The target was a DUF971 domain-containing protein.

Target sequence: MLTTPEQRGTPAEIRKQGGAGMTIRWQDGHASTFGARYLRGRCPCAQCVSEVTGQRLVSEEHIAPDVGIESARTVGNYALHFSFSDGHTTGIYSFDYLRRTCPCPACSGDRPAADA

Starting minibinder sequence: SDFVLRGENLNHPNSKDYTIPARYLKEELRRILIEEVGLSEIEADRIADELDIRLVRYGIRQMEYKFVYDGRKYSITPMKDGNYYKVNLRREN

Modelled complex:
Amino acid sequence: MLTTPEQRGTPAEIRKQGGAGMTIRWQDGHASTFGARYLRGRCPCAQCVSEVTGQRLVSEEHIAPDVGIESARTVGNYALHFSFSDGHTTGIYSFDYLRRTCPCPACSGDRPAADA
Amino acid sequence: SDFVLRGENLNHPNSKDYTIPARYLKEELRRILIEEVGLSEIEADRIADELDIRLVRYGIRQMEYKFVYDGRKYSITPMKDGNYYKVNLRREN
């Protein structure tokens, strides 16, 4: 079965149970599981990533291990907004961005937790 | 706090999405604010100018701009997508 680039970045189902993380199943059949700390440490907002240099200013190591997702909502048909338990609410995560940052070994060019 | 969302029902019922070529961002934001919300040309110019400066001149990739008009809360949320911006206009009840 053929899939398109649009299907890889288009969610079929988004599921959140509690504050520890969320799962997205994509239209190409892939599934991504995101931990809350992982998402918080990859926030794309201007407070977390320099708009001038593109350098990440706040990363996962700066985030408390017990951070949670307090709420999530859609932004259009193309993104999610999260409110985190540390008070951070400025990030908007496109579905393309979420797919590009899927932490699974197959999607990660850098496998931060894959050695376990 | 738990939810399940499926593809076709992702967008909020009081919102609309636009895809705008980057070179037309300011002009199209002004038009959307006037035609979809009803802002005066002066107010629409002010908001469109601020968004253009932050997104295009200062390189901010995404931002949510909130405003109130005629007693209703709105947000307009541009996000850069290559040579385009994805823009969501949402009315909060």

All structures and binding outcomes described here were predicted computationally, and none was measured.

## Design 1

The first substitutions were L5H and L10Q. Binder Leu5 paired its backbone with target Ile14, while binder Leu10 lay against target Pro11 and Phe95. The design came out behind the starting reference in the prediction. His5 kept the pairing and added contact with Pro11 and Ile14, but Gln10 made no lasting contact, suggesting that a polar amide suited this nonpolar patch poorly.

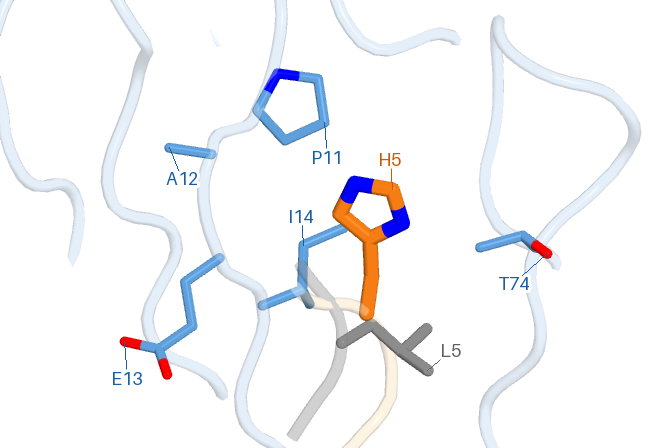
L5H near target Pro11 and Ile14, with the old side chain gray, the new one orange and target residues blue. Throughout, dashed lines are the polar contacts of just the one model drawn; the description keeps to bonds found in a majority of the models.

## Design 2

F3A was combined with D17N. Binder Phe3 rested on target Ile14, Lys16 and Ala72, and binder Asp17 met target Gly76, Asn77 and Tyr78. In the prediction, this pair came out far behind the reference. Ala3 lost the ring's packing and the backbone pairing with Lys16, while Asn17 lost Tyr78. Removing the aromatic anchor was a plausible cause, though not tested alone.

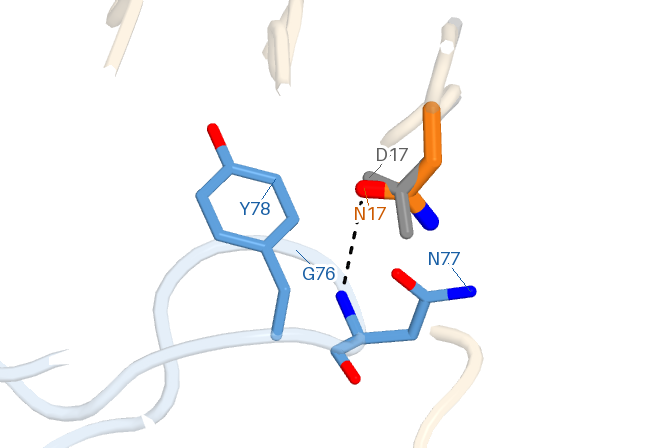
D17N beside target Gly76, Asn77 and Tyr78.

## Design 3

V4A and N88Y altered two binder strands. Val4 touched target Glu13 and Arg15, and Asn88 touched target Val75, Gly76 and Tyr78. The variant came out behind in the prediction. Ala4 only grazed the target and Tyr88 lost contact with Tyr78, so poorer packing at either site could have been responsible.

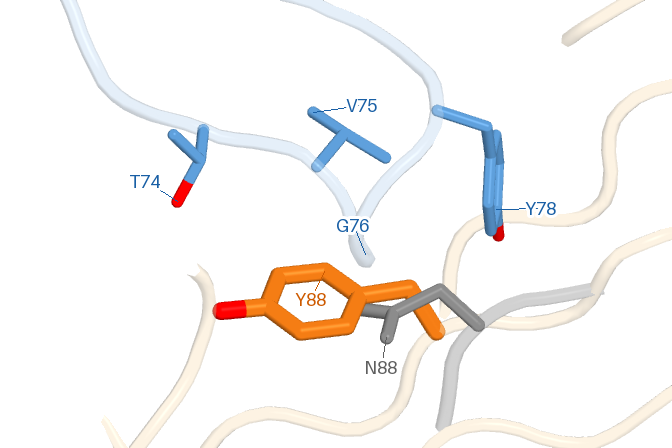
N88Y beside target Val75, Gly76 and Tyr78.

## Design 4

M79K and D81P fell in the binder's fourth strand. Met79 sat among target Tyr78, Ala79, Ile92 and Ser94, whereas Asp81 had no persistent partner. The design came out far behind in the prediction. No reliable binding arrangement emerged. Lysine may have buried a charge, or proline may have disrupted the strand.

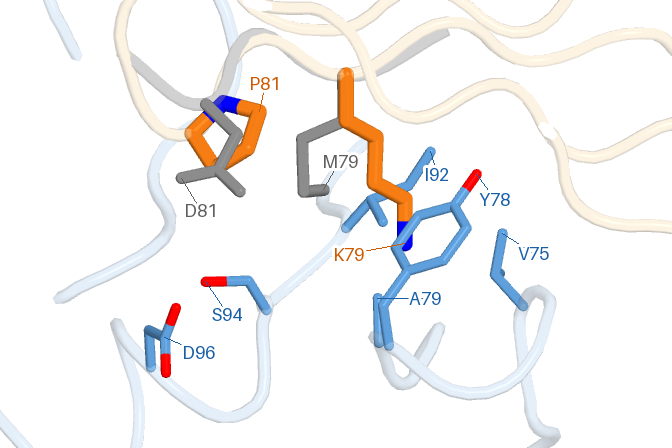
M79K and D81P laid onto the reference pose, near target Tyr78, Ala79, Ile92 and Ser94.

## Design 5

L10F was paired with P78I. Binder Leu10 contacted target Pro11, Thr74 and Phe95, while binder Pro78 made no lasting contact. This design came out ahead in the prediction and became the reference. Phe10 additionally reached target Ala12, Ile14 and Asn77, and binder Arg61 gained a salt bridge to target Glu51. The ring probably filled the nonpolar patch better, although Ile78, still without a steady partner, could have acted through the fold.

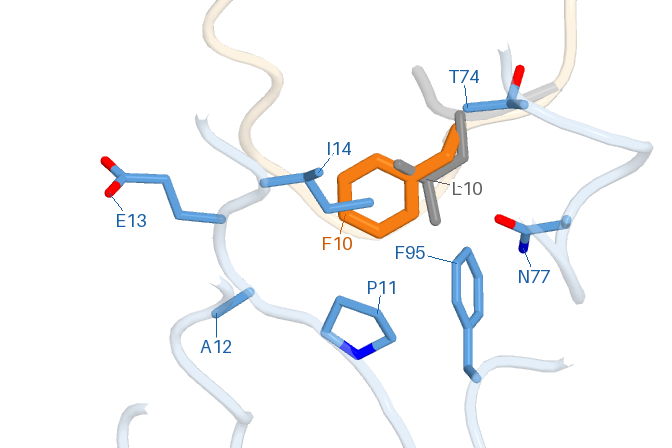
L10F among target Pro11, Ala12, Ile14 and Phe95.

## Design 6

F10Y added a hydroxyl to the binder ring lying on target Pro11, Ala12, Ile14 and Phe95, and D17W replaced the aspartate hydrogen-bonded to the backbone of target Asn77. Together they came out far behind in the prediction. Tyr10 touched only Asn77 and Phe95, and Trp17 stayed in contact but lost the hydrogen bond. Either the hydroxyl or the bulky indole may have been hard to accommodate.

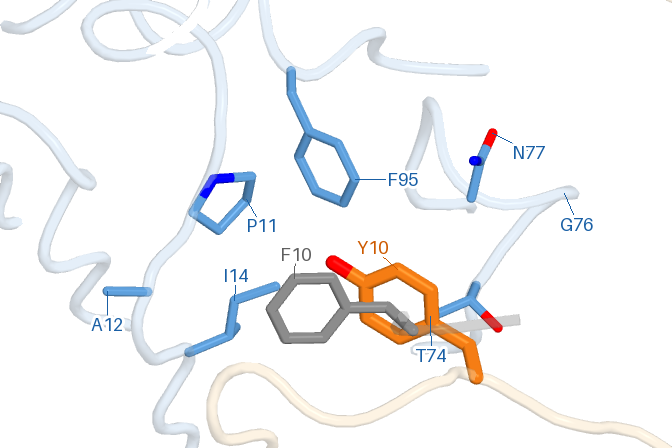
F10Y near target Pro11, Ile14, Asn77 and Phe95.

## Design 7

L5H was tried with K86I. Binder Leu5 paired with target Ile14, and binder Lys86 met target Tyr78 through packing and a backbone hydrogen bond. In the prediction the result came out far behind. His5 retained its pairing, but Ile86 lost the hydrogen bond, and binder Asp2, Val4 and Met79 each lost packing. Both regions may have shifted unfavorably.

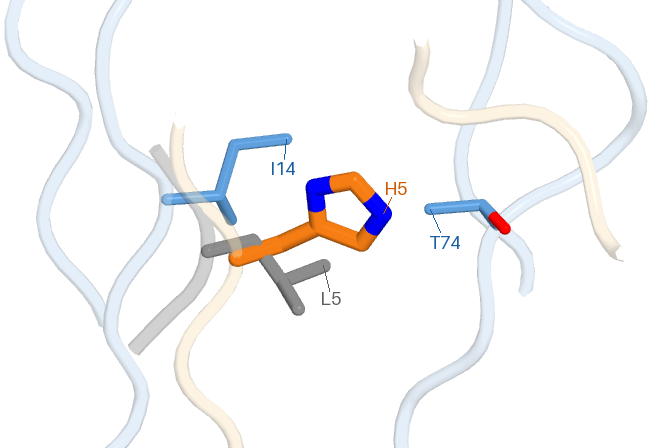
L5H beside target Ile14 and Thr74.

## Design 8

G7A and V87I each added a carbon. Binder Gly7 paired its backbone with target Ala12, and binder Val87 brushed target Tyr78. The design came out behind in the prediction. Both contacts persisted, but binder Glu8 and Phe10 lost their backbone bonds to target Asn77. Glycine may have allowed a loop shape that alanine strained.

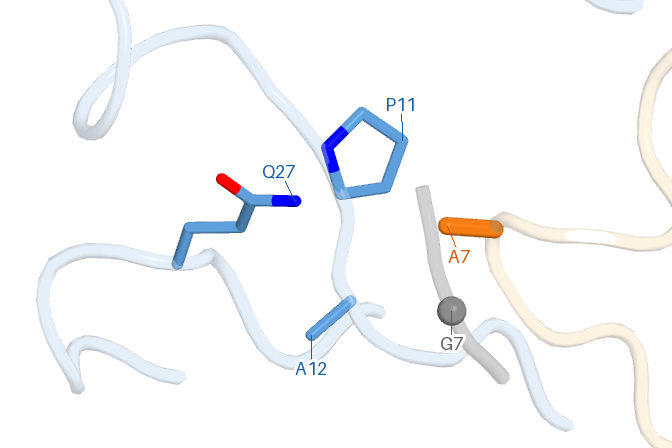
G7A near target Pro11, Ala12 and Gln27.

## Design 9

E8L and R61N removed two binder charges. The Glu8 backbone bonded to target Asn77, while Arg61 formed a salt bridge with target Glu51 and bonded to the target backbone at Pro44 and Val49. This combination came out behind in the prediction. Leu8 preserved its bond, but Asn61 scarcely reached Glu51, pointing to the loss of arginine's length and charge.

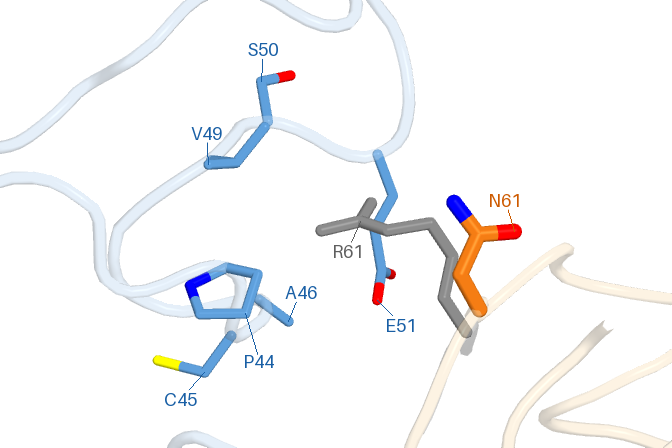
R61N near target Pro44, Val49 and Glu51.

## Design 10

R61Y and E64H replaced binder residues that formed salt bridges with target Glu51 and Arg73, respectively. The prediction had this design coming out behind. Tyr61 found no stable partner, His64 lay against target His81, and binder Asp17 lost its contacts. The new packing apparently did not offset these losses.

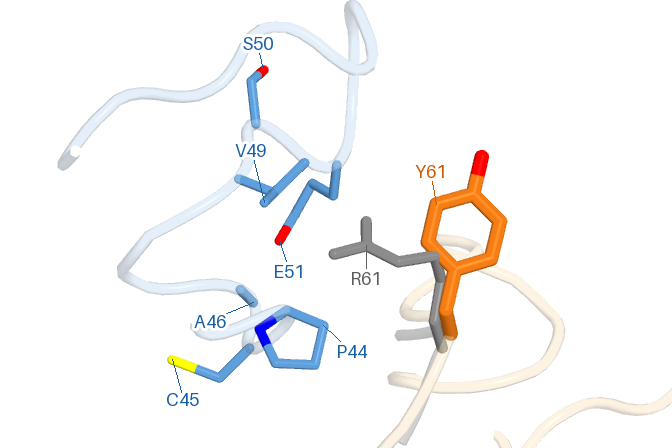
R61Y near target Pro44, Val49 and Glu51.

## Design 11

D17T and E64I replaced two binder acids: Asp17, against target Gly76 to Tyr78, and Glu64, paired with target Arg73. The design came out ahead in the prediction, and both substitutions were carried forward. Thr17 kept contact with Tyr78, and Ile64 settled against target His81 and Ile92. Nonpolar packing and a lower cost of shedding water may have outweighed the loss of salt bridges at binder positions 61 and 64.

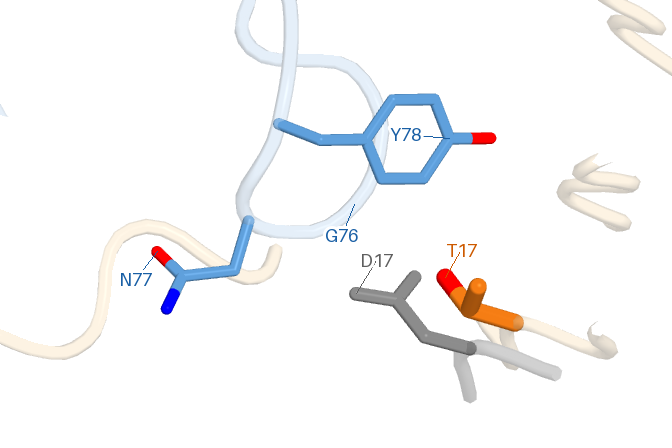
D17T beside target Gly76, Asn77 and Tyr78.

## Design 12

V4T accompanied Y58M. Binder Val4 touched target Glu13 and Arg15, and binder Tyr58, in a helix, skimmed target Glu51. The variant came out about level in the prediction and was not adopted. Thr4 retained Glu13, while Met58 had no steady contact. Threonine's valine-like shape probably made the exchange tolerable.

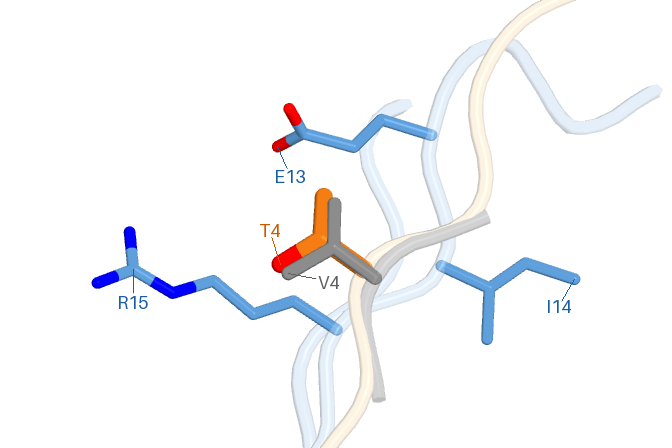
V4T beside target Glu13, Ile14 and Arg15.

## Design 13

L5S and K86R changed the binder residues facing target Ile14 and Tyr78, respectively. In the prediction, they came out behind the reference. Both contacts survived, but binder Asp2, Phe3 and Val4 lost some packing. Similar losses had accompanied both L5H designs, suggesting that leucine helped position the first strand.

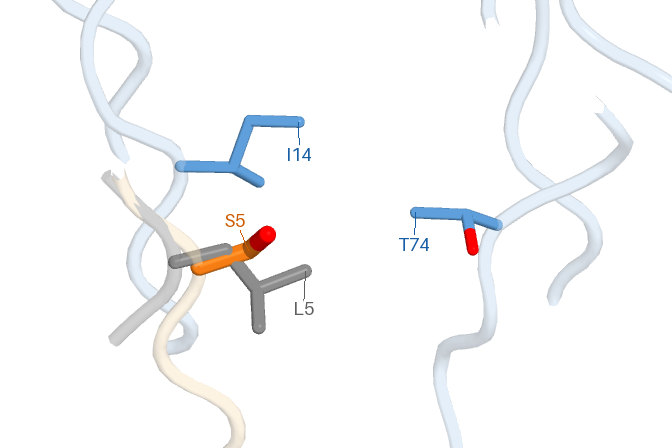
L5S beside target Ile14 and Thr74.

## Design 14

D2Q was combined with M63W. Binder Asp2 contacted target Lys16, Gln17 and Gly18, and binder Met63 grazed target Ile92. The pair came out roughly even in the prediction, leaving the reference unchanged. Gln2 kept only Gln17, and Trp63 remained marginal. New hydrogen bonds from binder Ser1 to Lys16 and Gly18 may have compensated.

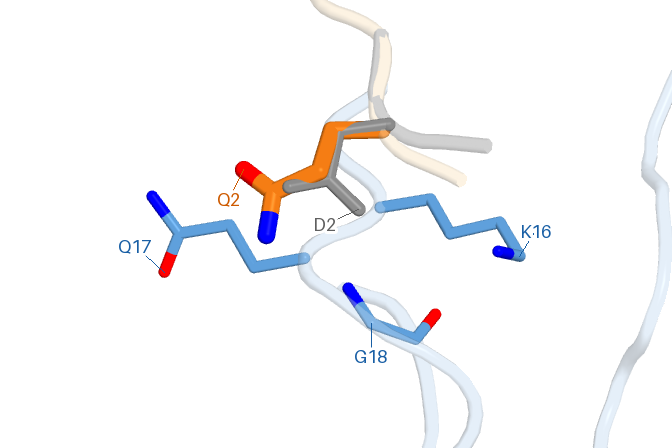
D2Q beside target Lys16, Gln17 and Gly18.

## Design 15

T77A and K86L affected the binder's fourth and fifth strands. Thr77 rested on target Val75 and Ile92, and Lys86 on target Tyr78. This design came out ahead in the prediction and became the reference. Ala77 made only glancing contacts and Leu86 stayed on Tyr78, so the contacts did not explain the gain. Leucine may have suited the aromatic ring, although isoleucine there had fared poorly alongside L5H.

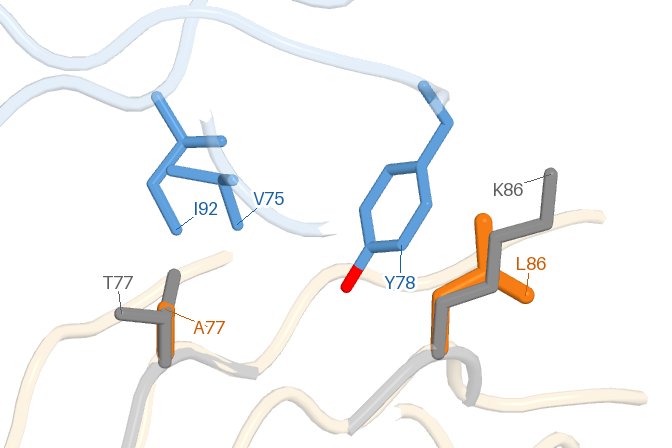
T77A and K86L near target Val75, Tyr78 and Ile92.

## Design 16

M79Q was paired with E92N. Binder Met79 lay among target Tyr78, Ile92 and Ser94, and binder Glu92 formed a salt bridge with target Arg73. The variant came out behind in the prediction. Gln79 retained only Ile92, and Asn92 exchanged the salt bridge for a hydrogen bond. Reduced packing and lost charge pairing could both have contributed.

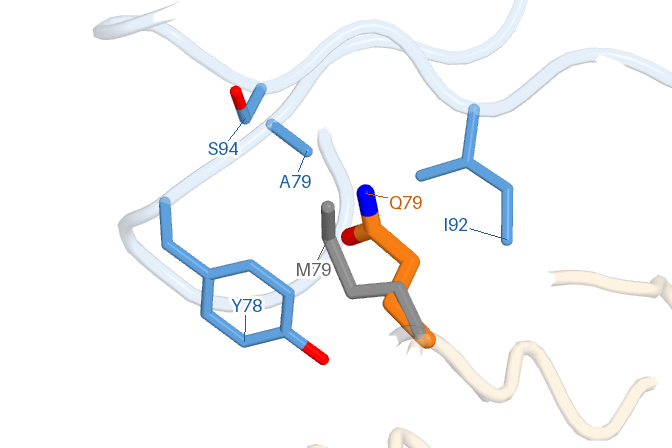
M79Q among target Tyr78, Ala79, Ile92 and Ser94.

## Design 17

E8K and R61L altered two binder loops, where the Glu8 backbone bonded to target Asn77 and Arg61 again paired with target Glu51. In the prediction, the design came out behind. Lys8 kept its bond, but Leu61 had no lasting contact, and binder Phe10 lost target Phe95. Removing arginine was a likely cost, although Phe95 contact had also disappeared in the design carrying E8L.

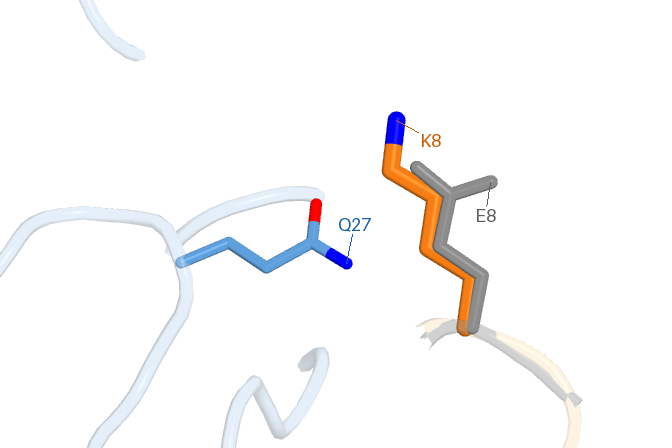
E8K near target Gln27.

## Final design

Design 15 was the best overall and came out far ahead of the start in the prediction, with a confidently modelled interface. It carried L10F, D17T, E64I, T77A, P78I and K86L.

Final sequence: SDFVLRGENFNHPNSKTYTIPARYLKEELRRILIEEVGLSEIEADRIADELDIRLVRYGIRQMIYKFVYDGRKYSIAIMKDGNYYLVNLRREN

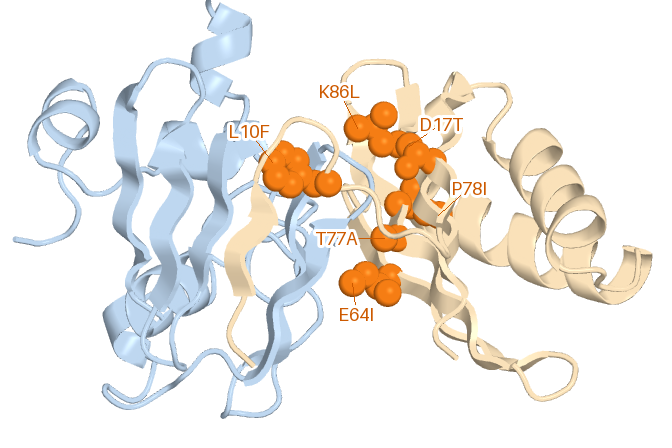
The final complex, with the target pale blue, the binder pale orange and side chains that differ from the start as orange spheres.

## What the predictions favored

Because substitutions came in pairs, preferences at single positions remained inferences. The predictions favored a binder segment pairing its backbone with target Ala12, Ile14 and Lys16, supported by an aromatic Phe3, a branched valine or threonine at position 4, Leu5 and a flexible Gly7. At binder position 10, phenylalanine best suited the patch formed by target Pro11, Ile14 and Phe95.

Around target Tyr78, His81 and Ile92, they favored uncharged, mostly nonpolar binder residues: Thr17, Ile64, Met79 and Leu86, with a small Ala77. Charge appeared useful in the binder's loops, where Arg61 met target Glu51 and Glu92 met target Arg73.

The changes to avoid, on these predictions, were polar side chains at binder positions 5, 10 and 79, alanine at 3, 4 or 7, bulky aromatics at 17 or 88, proline at 81, and replacement of Arg61.